Mutations in a minibinder against SecB

The target was the protein-export chaperone SecB from Ferrovibrio.

Target sequence: MTDTANPPPGFNPENAPRFGLNAQYTKDLSFEHPMAPRTFGMNAAPQISVNVGTQAERVNDTMFEVTLRILCEAKHGEETAFVVDLHYAGLFTIANIPPEHIEPLLLVEAPRLLFPFARRIVADATRDGGMPPLMLDPIDFLQQYQRSKQLEAEQKQNQNLA

Starting binder sequence: EEYRVLTIDVDPESEDEENPLYMVIVRGYKYENGELELESVEVYYFVTKEQLKEIIRYYKRKAKGYILAVDLEGVDDEELKKEIEKILQ

Co-folded model of the target and the binder:
Amino acid sequence: MTDTANPPPGFNPENAPRFGLNAQYTKDLSFEHPMAPRTFGMNAAPQISVNVGTQAERVNDTMFEVTLRILCEAKHGEETAFVVDLHYAGLFTIANIPPEHIEPLLLVEAPRLLFPFARRIVADATRDGGMPPLMLDPIDFLQQYQRSKQLEAEQKQNQNLA
Amino acid sequence: EEYRVLTIDVDPESEDEENPLYMVIVRGYKYENGELELESVEVYYFVTKEQLKEIIRYYKRKAKGYILAVDLEGVDDEELKKEIEKILQ
């Protein structure tokens, strides 16, 4: 019996579960500084708001594009000082993975891999805009996902008690 | 025969009752031959109630030709629920 050409019974690499990042890229980046140059004369820091979202879209049977959108707005009162709007994406293989496990890969693992790069791009854009680099706080994507799933399960149980 | 479904789930994300924040998950499915296949997921983190209403307006417009289902069980603010239901009319 030769074992060089025969993998173990039941194993087929083409059917093995796969999760991988094939490419990552900026889909869109904008920086606007409408208060320039007045921002440099202000004696107080602007108020910063940060909105983060994750979008995943199926490309084909085995691939998803996952996009982080990061919108940072800086205001003095009601006036916009500067804005950064970043769409940063990765192309992911998700193959031979049970359907119930796909969503955690899209909402936890994929954005976890992309976020450090997006964070640096935002910091670079604000620095290049003449402002102190804006360093985004880390996001615990796993904790957010687990909390959401747990709360949804508890709410459905309470609903059934009515 | 196939059709598409959008579901929107809204969950509380902060403990601050005066300035509540939400997490919004929008899932897109294709229904075909008795099965739903996940085609898209979009998540908005730390969303204010005004931003939540804008998200709902956006997906109501985008859902033309979709079955749209919105789950507001995570929203304790009854006035906000009424405002969202009015948007969905």

None of these binders was made or assayed; all structures and effects on binding are predictions.

1. With Asp9→Glu and Glu39→Lys engineered into the starting binder, the first template, the target was predicted to find it a far looser partner. Asp9 had lain near the target's like-charged Glu152, and Glu39, on the binder's third strand, had paired its backbone with the target's Arg58. The mutant could not be placed reliably. Lysine may have repelled Arg58, but the mutations were not separated. Both were discarded.

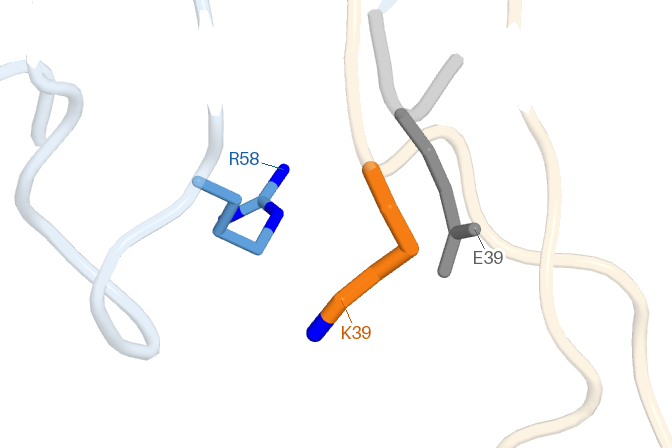
Glu39→Lys beside the target's Arg58, with the old side chain gray, the new one orange and the target blue. The close-ups each come from a single predicted structure, whose polar contacts are dashed; a bond that most other predictions lack is treated as absent in the text.

2. Predicted affinity following Glu42→Asn, with the template as reference, increased. Both side chains rested against the target's Gln55 from the third strand, so the contacts did not explain the gain. Shedding a negative charge may have suited a target strand that carried Glu57. This mutant became the template.

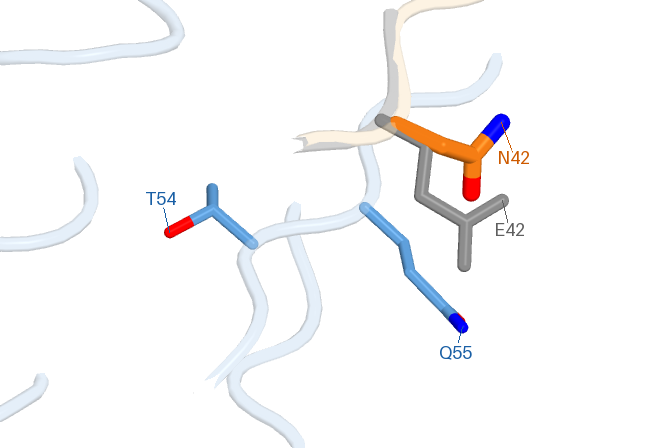
Glu42→Asn with the target's Thr54 and Gln55.

3. Per the model, Arg27→Ile with Asn42→Ala probably lowered affinity sharply. Arg27, on the second strand, had formed a salt bridge with the target's Glu103, and Asn42 had lain against the target's Gln55. No dependable complex emerged for the mutant. Loss of the charge pair was a plausible cause, though the alanine may have contributed. The template was retained.

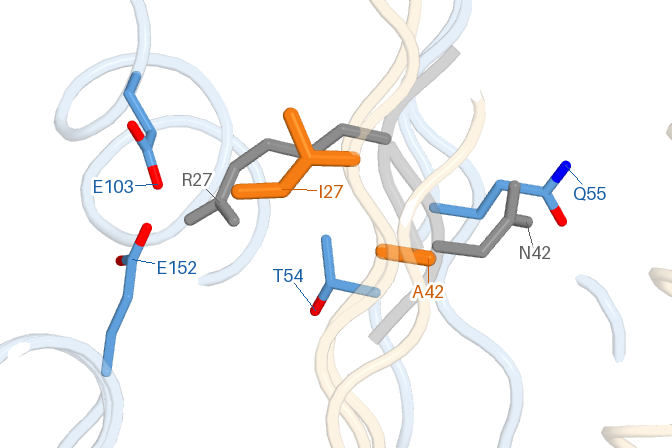
Asn42→Ala and Arg27→Ile with the target's Thr54, Gln55, Glu103 and Glu152.

4. In this model, Asp9→Asn with Gln51→Glu appeared to leave the binder better at binding the target. Neutral Asn9, on the first strand, made no lasting contact but removed an acid from beside the target's Glu152. In the first helix, Glu51 hydrogen-bonded to the target's Asn51, which glutamine had only grazed. Either change could have helped, and both were carried forward.

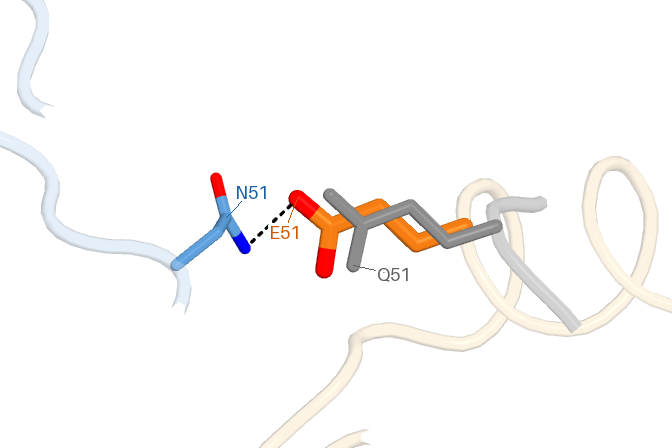
Gln51→Glu with the target's Asn51.

5. With Met23→Gln and Leu36→Glu built in, the target was expected to find the binder an essentially unchanged partner. Met23, on the second strand, had leaned on the target's Gln144, whereas glutamine only brushed that residue and nearby Ser148. Binder position 36 made no lasting contact in either form. The binder's Asp11 lost its hold on the target's Ser148, while its Glu73 gained contact with the target's Gln155. Neither mutation was kept.

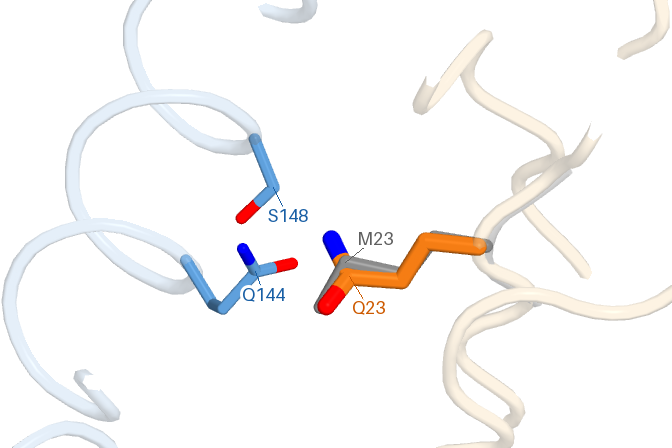
Met23→Gln with the target's Gln144 and Ser148.

6. Computed affinity following Ser40→Lys and Val41→Ile, both on the third strand, stayed near that of the template. Ile41 preserved the backbone bond to the target's Ala56 and the contact with its Leu107, and also reached its Glu103. Lys40 only skimmed the target's Glu57, against which serine had rested, and the binder's Glu39 lost a salt bridge to the target's Arg58. Gains and losses may have cancelled, and the template stood.

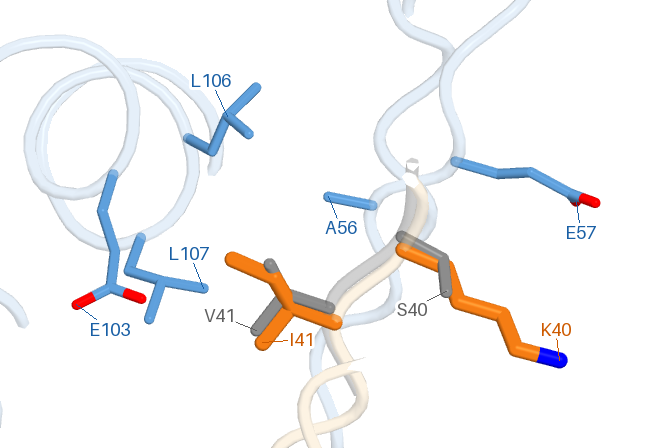
Val41→Ile and Ser40→Lys with the target's Ala56, Glu57, Glu103, Leu106 and Leu107.

7. Per the model, Val43→Asp probably lowered affinity greatly. Valine, on the third strand, had paired its backbone with the target's Thr54 and set its side chain against the target's Leu107. Aspartate kept these contacts and even added a hydrogen bond to Thr54. That bond presumably could not repay the cost of stripping water from a carboxylate beside a leucine. The binder's Asp11 and Met23 also lost contacts, and valine was retained.

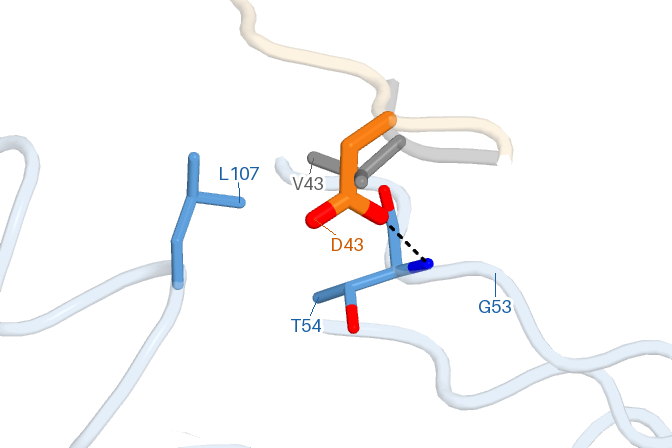
Val43→Asp with the target's Gly53, Thr54 and Leu107.

8. In this model, Glu73→Asp appeared to leave the binder no better or worse at binding. The shorter loop residue kept the hydrogen bond to the target's Gln159 and added contact with its Gln155. Either acid seemed adequate, and the template kept glutamate.

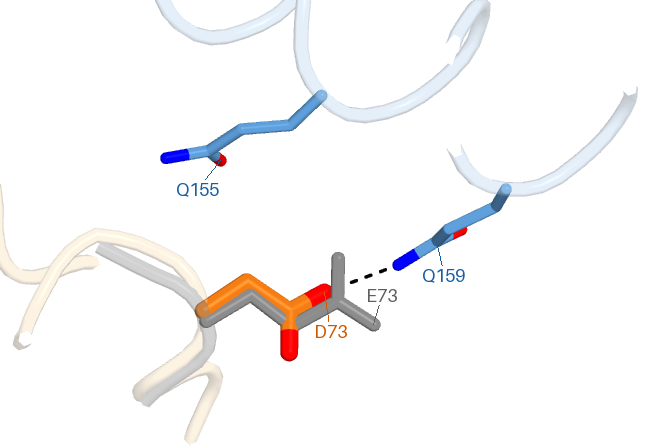
Glu73→Asp with the target's Gln155 and Gln159.

9. With Phe46→Asp engineered into the binder, the target was predicted to find it a looser partner. The ring, on the third strand, had lain against the target's Gln144, whereas aspartate made only glancing contact with the target's Val50 and Asn51. The binder's adjacent Tyr45 shifted its hydrogen bond from the target's Thr54 to Gln144. Loss of the broad aromatic surface was a likely cause, and the mutation was dropped.

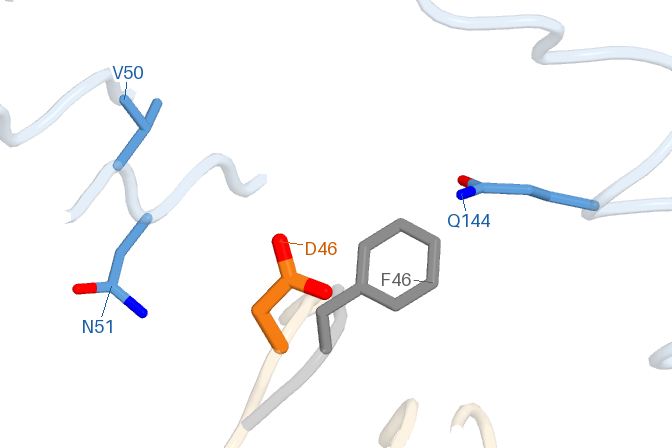
Phe46→Asp with the target's Val50, Asn51 and Gln144.

10. Modelled affinity following Asn9→His, with the template as reference, was maintained. Histidine reached the target's Glu152, whereas asparagine had no persistent partner. This suggested that extra contact was worth little here once the acid was gone. Asn9 remained.

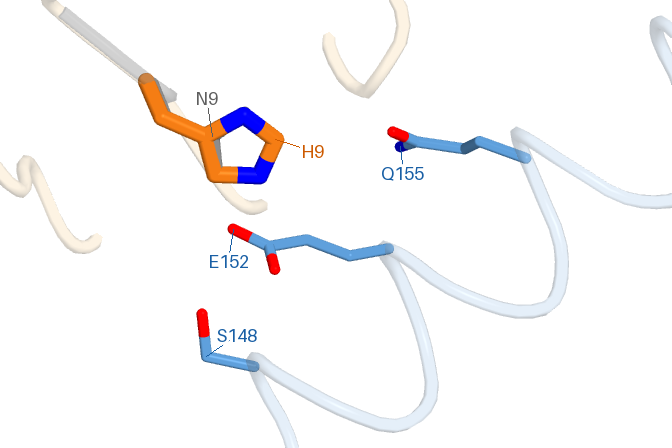
Asn9→His with the target's Ser148, Glu152 and Gln155.

11. Per the model, Ser40→Val probably lowered affinity severely. Serine had sat against the target's Glu57, and the mutant yielded no trustworthy binding arrangement. Since lysine had been tolerated here alongside Ile41, size alone seemed an unlikely cause. Valine branches next to the backbone and may have crowded a site from which a flexible chain could bend away. It was not adopted.

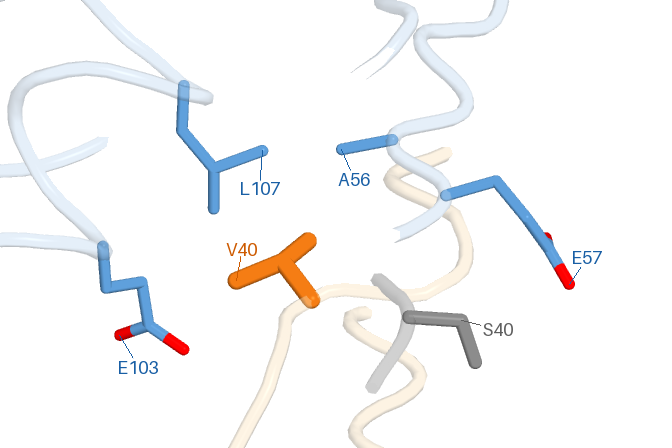
Ser40→Val laid onto the template's pose, with the target's Ala56, Glu57, Glu103 and Leu107.

12. In this model, Glu37→Ile with Leu38→Arg appeared to leave the binder much worse at binding. Both third-strand residues had held the target's Arg58, Glu37 through a salt bridge and Leu38 through a backbone hydrogen bond. Ile37 found no stable partner, and Arg38 merely grazed the target's Glu57. Removing an acid and adding a base probably made this segment a poor match for Arg58. Both mutations were discarded.

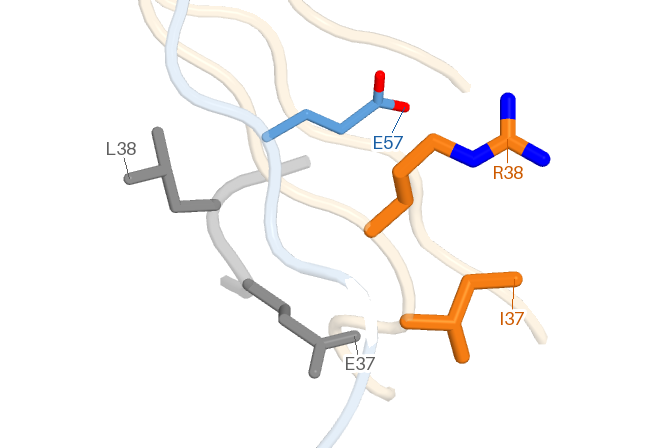
Leu38→Arg and Glu37→Ile near the target's Glu57, with the old binder laid onto the new pose.

13. With Asp11→Phe, Glu13→Asp and Val41→Ile introduced together, the target was predicted to find the binder a tighter partner. On the first strand, Phe11 gave up a hydrogen bond to the target's Ser148 but spread across Ser148, Leu151 and, newly, Glu152 of that helix. In the following loop, Asp13 hydrogen-bonded to the target's Gln144, which glutamate had simply touched. Ile41 again reached the target's Glu103. The ring's wider coverage was an attractive explanation, but no mutation was isolated. All three entered the template.

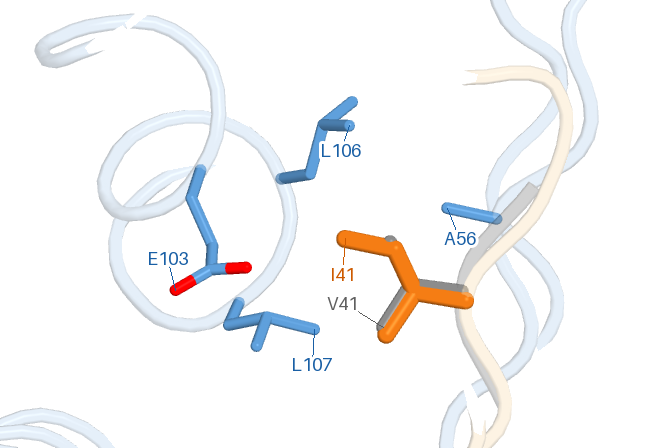
Val41→Ile with the target's Ala56, Glu103, Leu106 and Leu107.

14. Predicted affinity following Arg27→Ser and Asp71→Glu fell far below that of the template. Arg27 had by now formed salt bridges to both Glu103 and Glu152 of the target, and serine reached neither. On the fourth strand, either acid at position 71 only brushed the target's Gln155. The lost bridges were therefore the likelier cause, and neither mutation was kept.

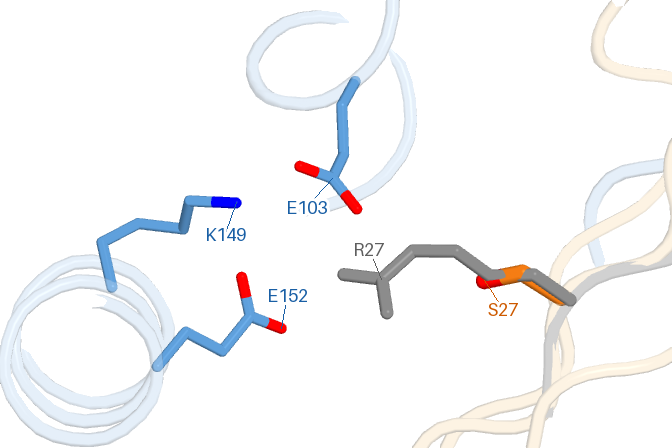
Arg27→Ser with the target's Glu103, Lys149 and Glu152.

15. Per the model, Glu1→Gly probably did not alter affinity. The binder's amino-terminal residue had no lasting contact with the target in either form, and the template was left as it was.

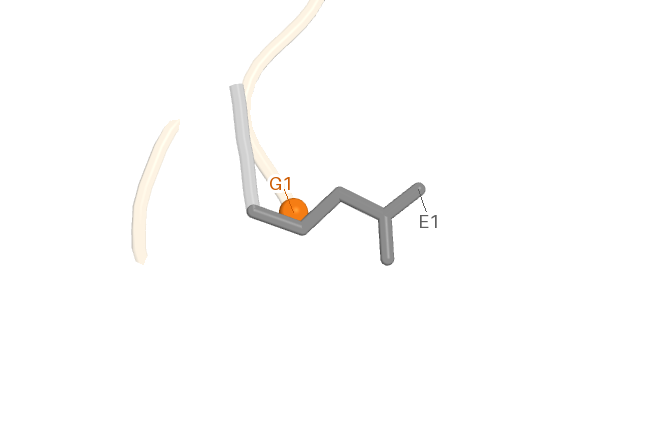
Glu1→Gly, with no target residue near enough to be drawn.

16. In this model, Ser40→Gly appeared to leave the binder better at binding the target. In this template serine only skimmed the target's Ala56 and Glu57, and glycine did the same, so the contacts offered no explanation. Having no side chain may have eased the fit between the paired strands, in keeping with the result for valine. Gly40 was carried forward.

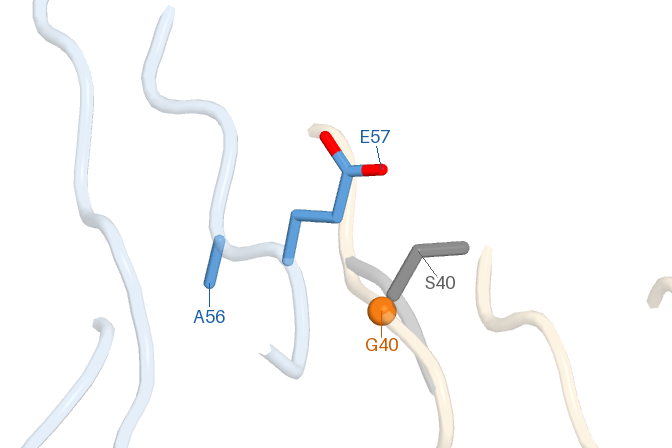
Ser40→Gly with the target's Ala56 and Glu57.

17. With Leu6→Met and Phe46→Trp engineered in, the target was expected to find the binder a tighter partner. Tryptophan kept the contact with the target's Gln144 and extended to its nonpolar Ile139, although the binder's Tyr45 let go of the target's Thr54. Position 6, on the first strand, had no regular target contact before or after. The larger ring probably helped, but an indirect effect of methionine could not be excluded. Both joined the template.

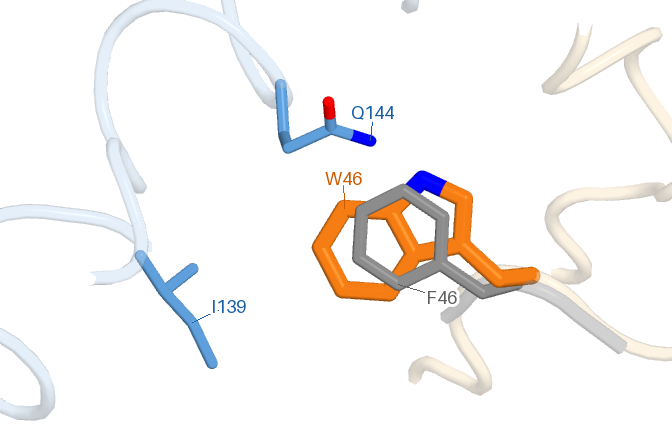
Phe46→Trp with the target's Ile139 and Gln144.

18. Computed affinity following Asp13→Glu and Arg27→Ala, with the template as reference, decreased steeply. Asp13 had made a hydrogen bond to the target's Gln144 and a salt bridge to its Arg147, both of which dwindled to slight contacts with glutamate. Ala27 forfeited the bridges to the target's Glu103 and Glu152. Both losses may have counted, and the mutant was set aside.

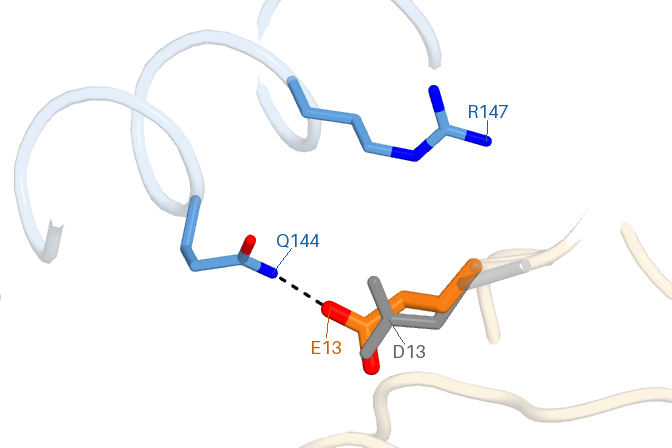
Asp13→Glu with the target's Gln144 and Arg147.

The best design overall was mutant 17, which had a confidently modelled interface and was predicted to bind far better than the starting binder. It carried Leu6→Met, Asp9→Asn, Asp11→Phe, Glu13→Asp, Ser40→Gly, Val41→Ile, Glu42→Asn, Phe46→Trp and Gln51→Glu.

Final binder sequence: EEYRVMTINVFPDSEDEENPLYMVIVRGYKYENGELELEGINVYYWVTKEELKEIIRYYKRKAKGYILAVDLEGVDDEELKKEIEKILQ

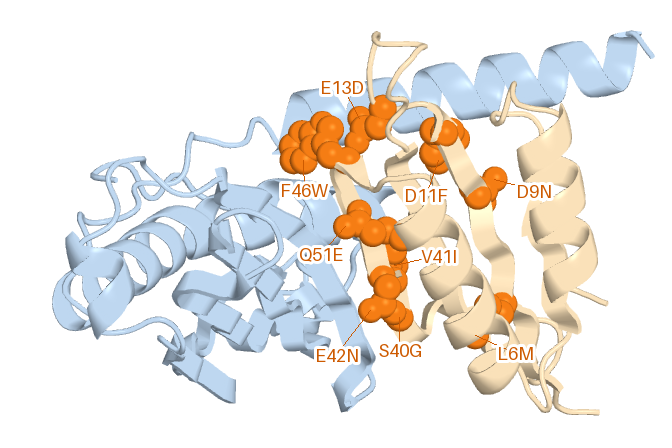
The final complex, with the target pale blue, the binder pale orange and the side chains that differ from the start as orange spheres.

The predictions favored a binder whose third strand paired with the target's, joining the backbones of binder positions 39, 41, 43 and 45 to Arg58, Ala56, Thr54 and Val52 of the target. Along the binder's strand they favored valine or isoleucine at 41 and valine at 43 against the target's Leu107, glycine at 40, and asparagine over glutamate at 42. A large aromatic suited position 46, facing the target's Ile139 and Gln144, while the binder's unvaried Tyr45 lay against the target's Val52 and Phe141.

Around this core, the preferred binders set Glu37 against the target's Arg58 and Arg27 between the target's Glu103 and Glu152. Every mutant lacking either fared far worse in the model, though each carried a second mutation. With support mainly from combined mutations, the predictions also favored a neutral residue at binder position 9, phenylalanine at 11, aspartate at 13 and glutamate at 51. They disfavored aspartate at 43 or 46, valine at 40 and, less certainly, positive charge at 38 or 39 near the target's Arg58.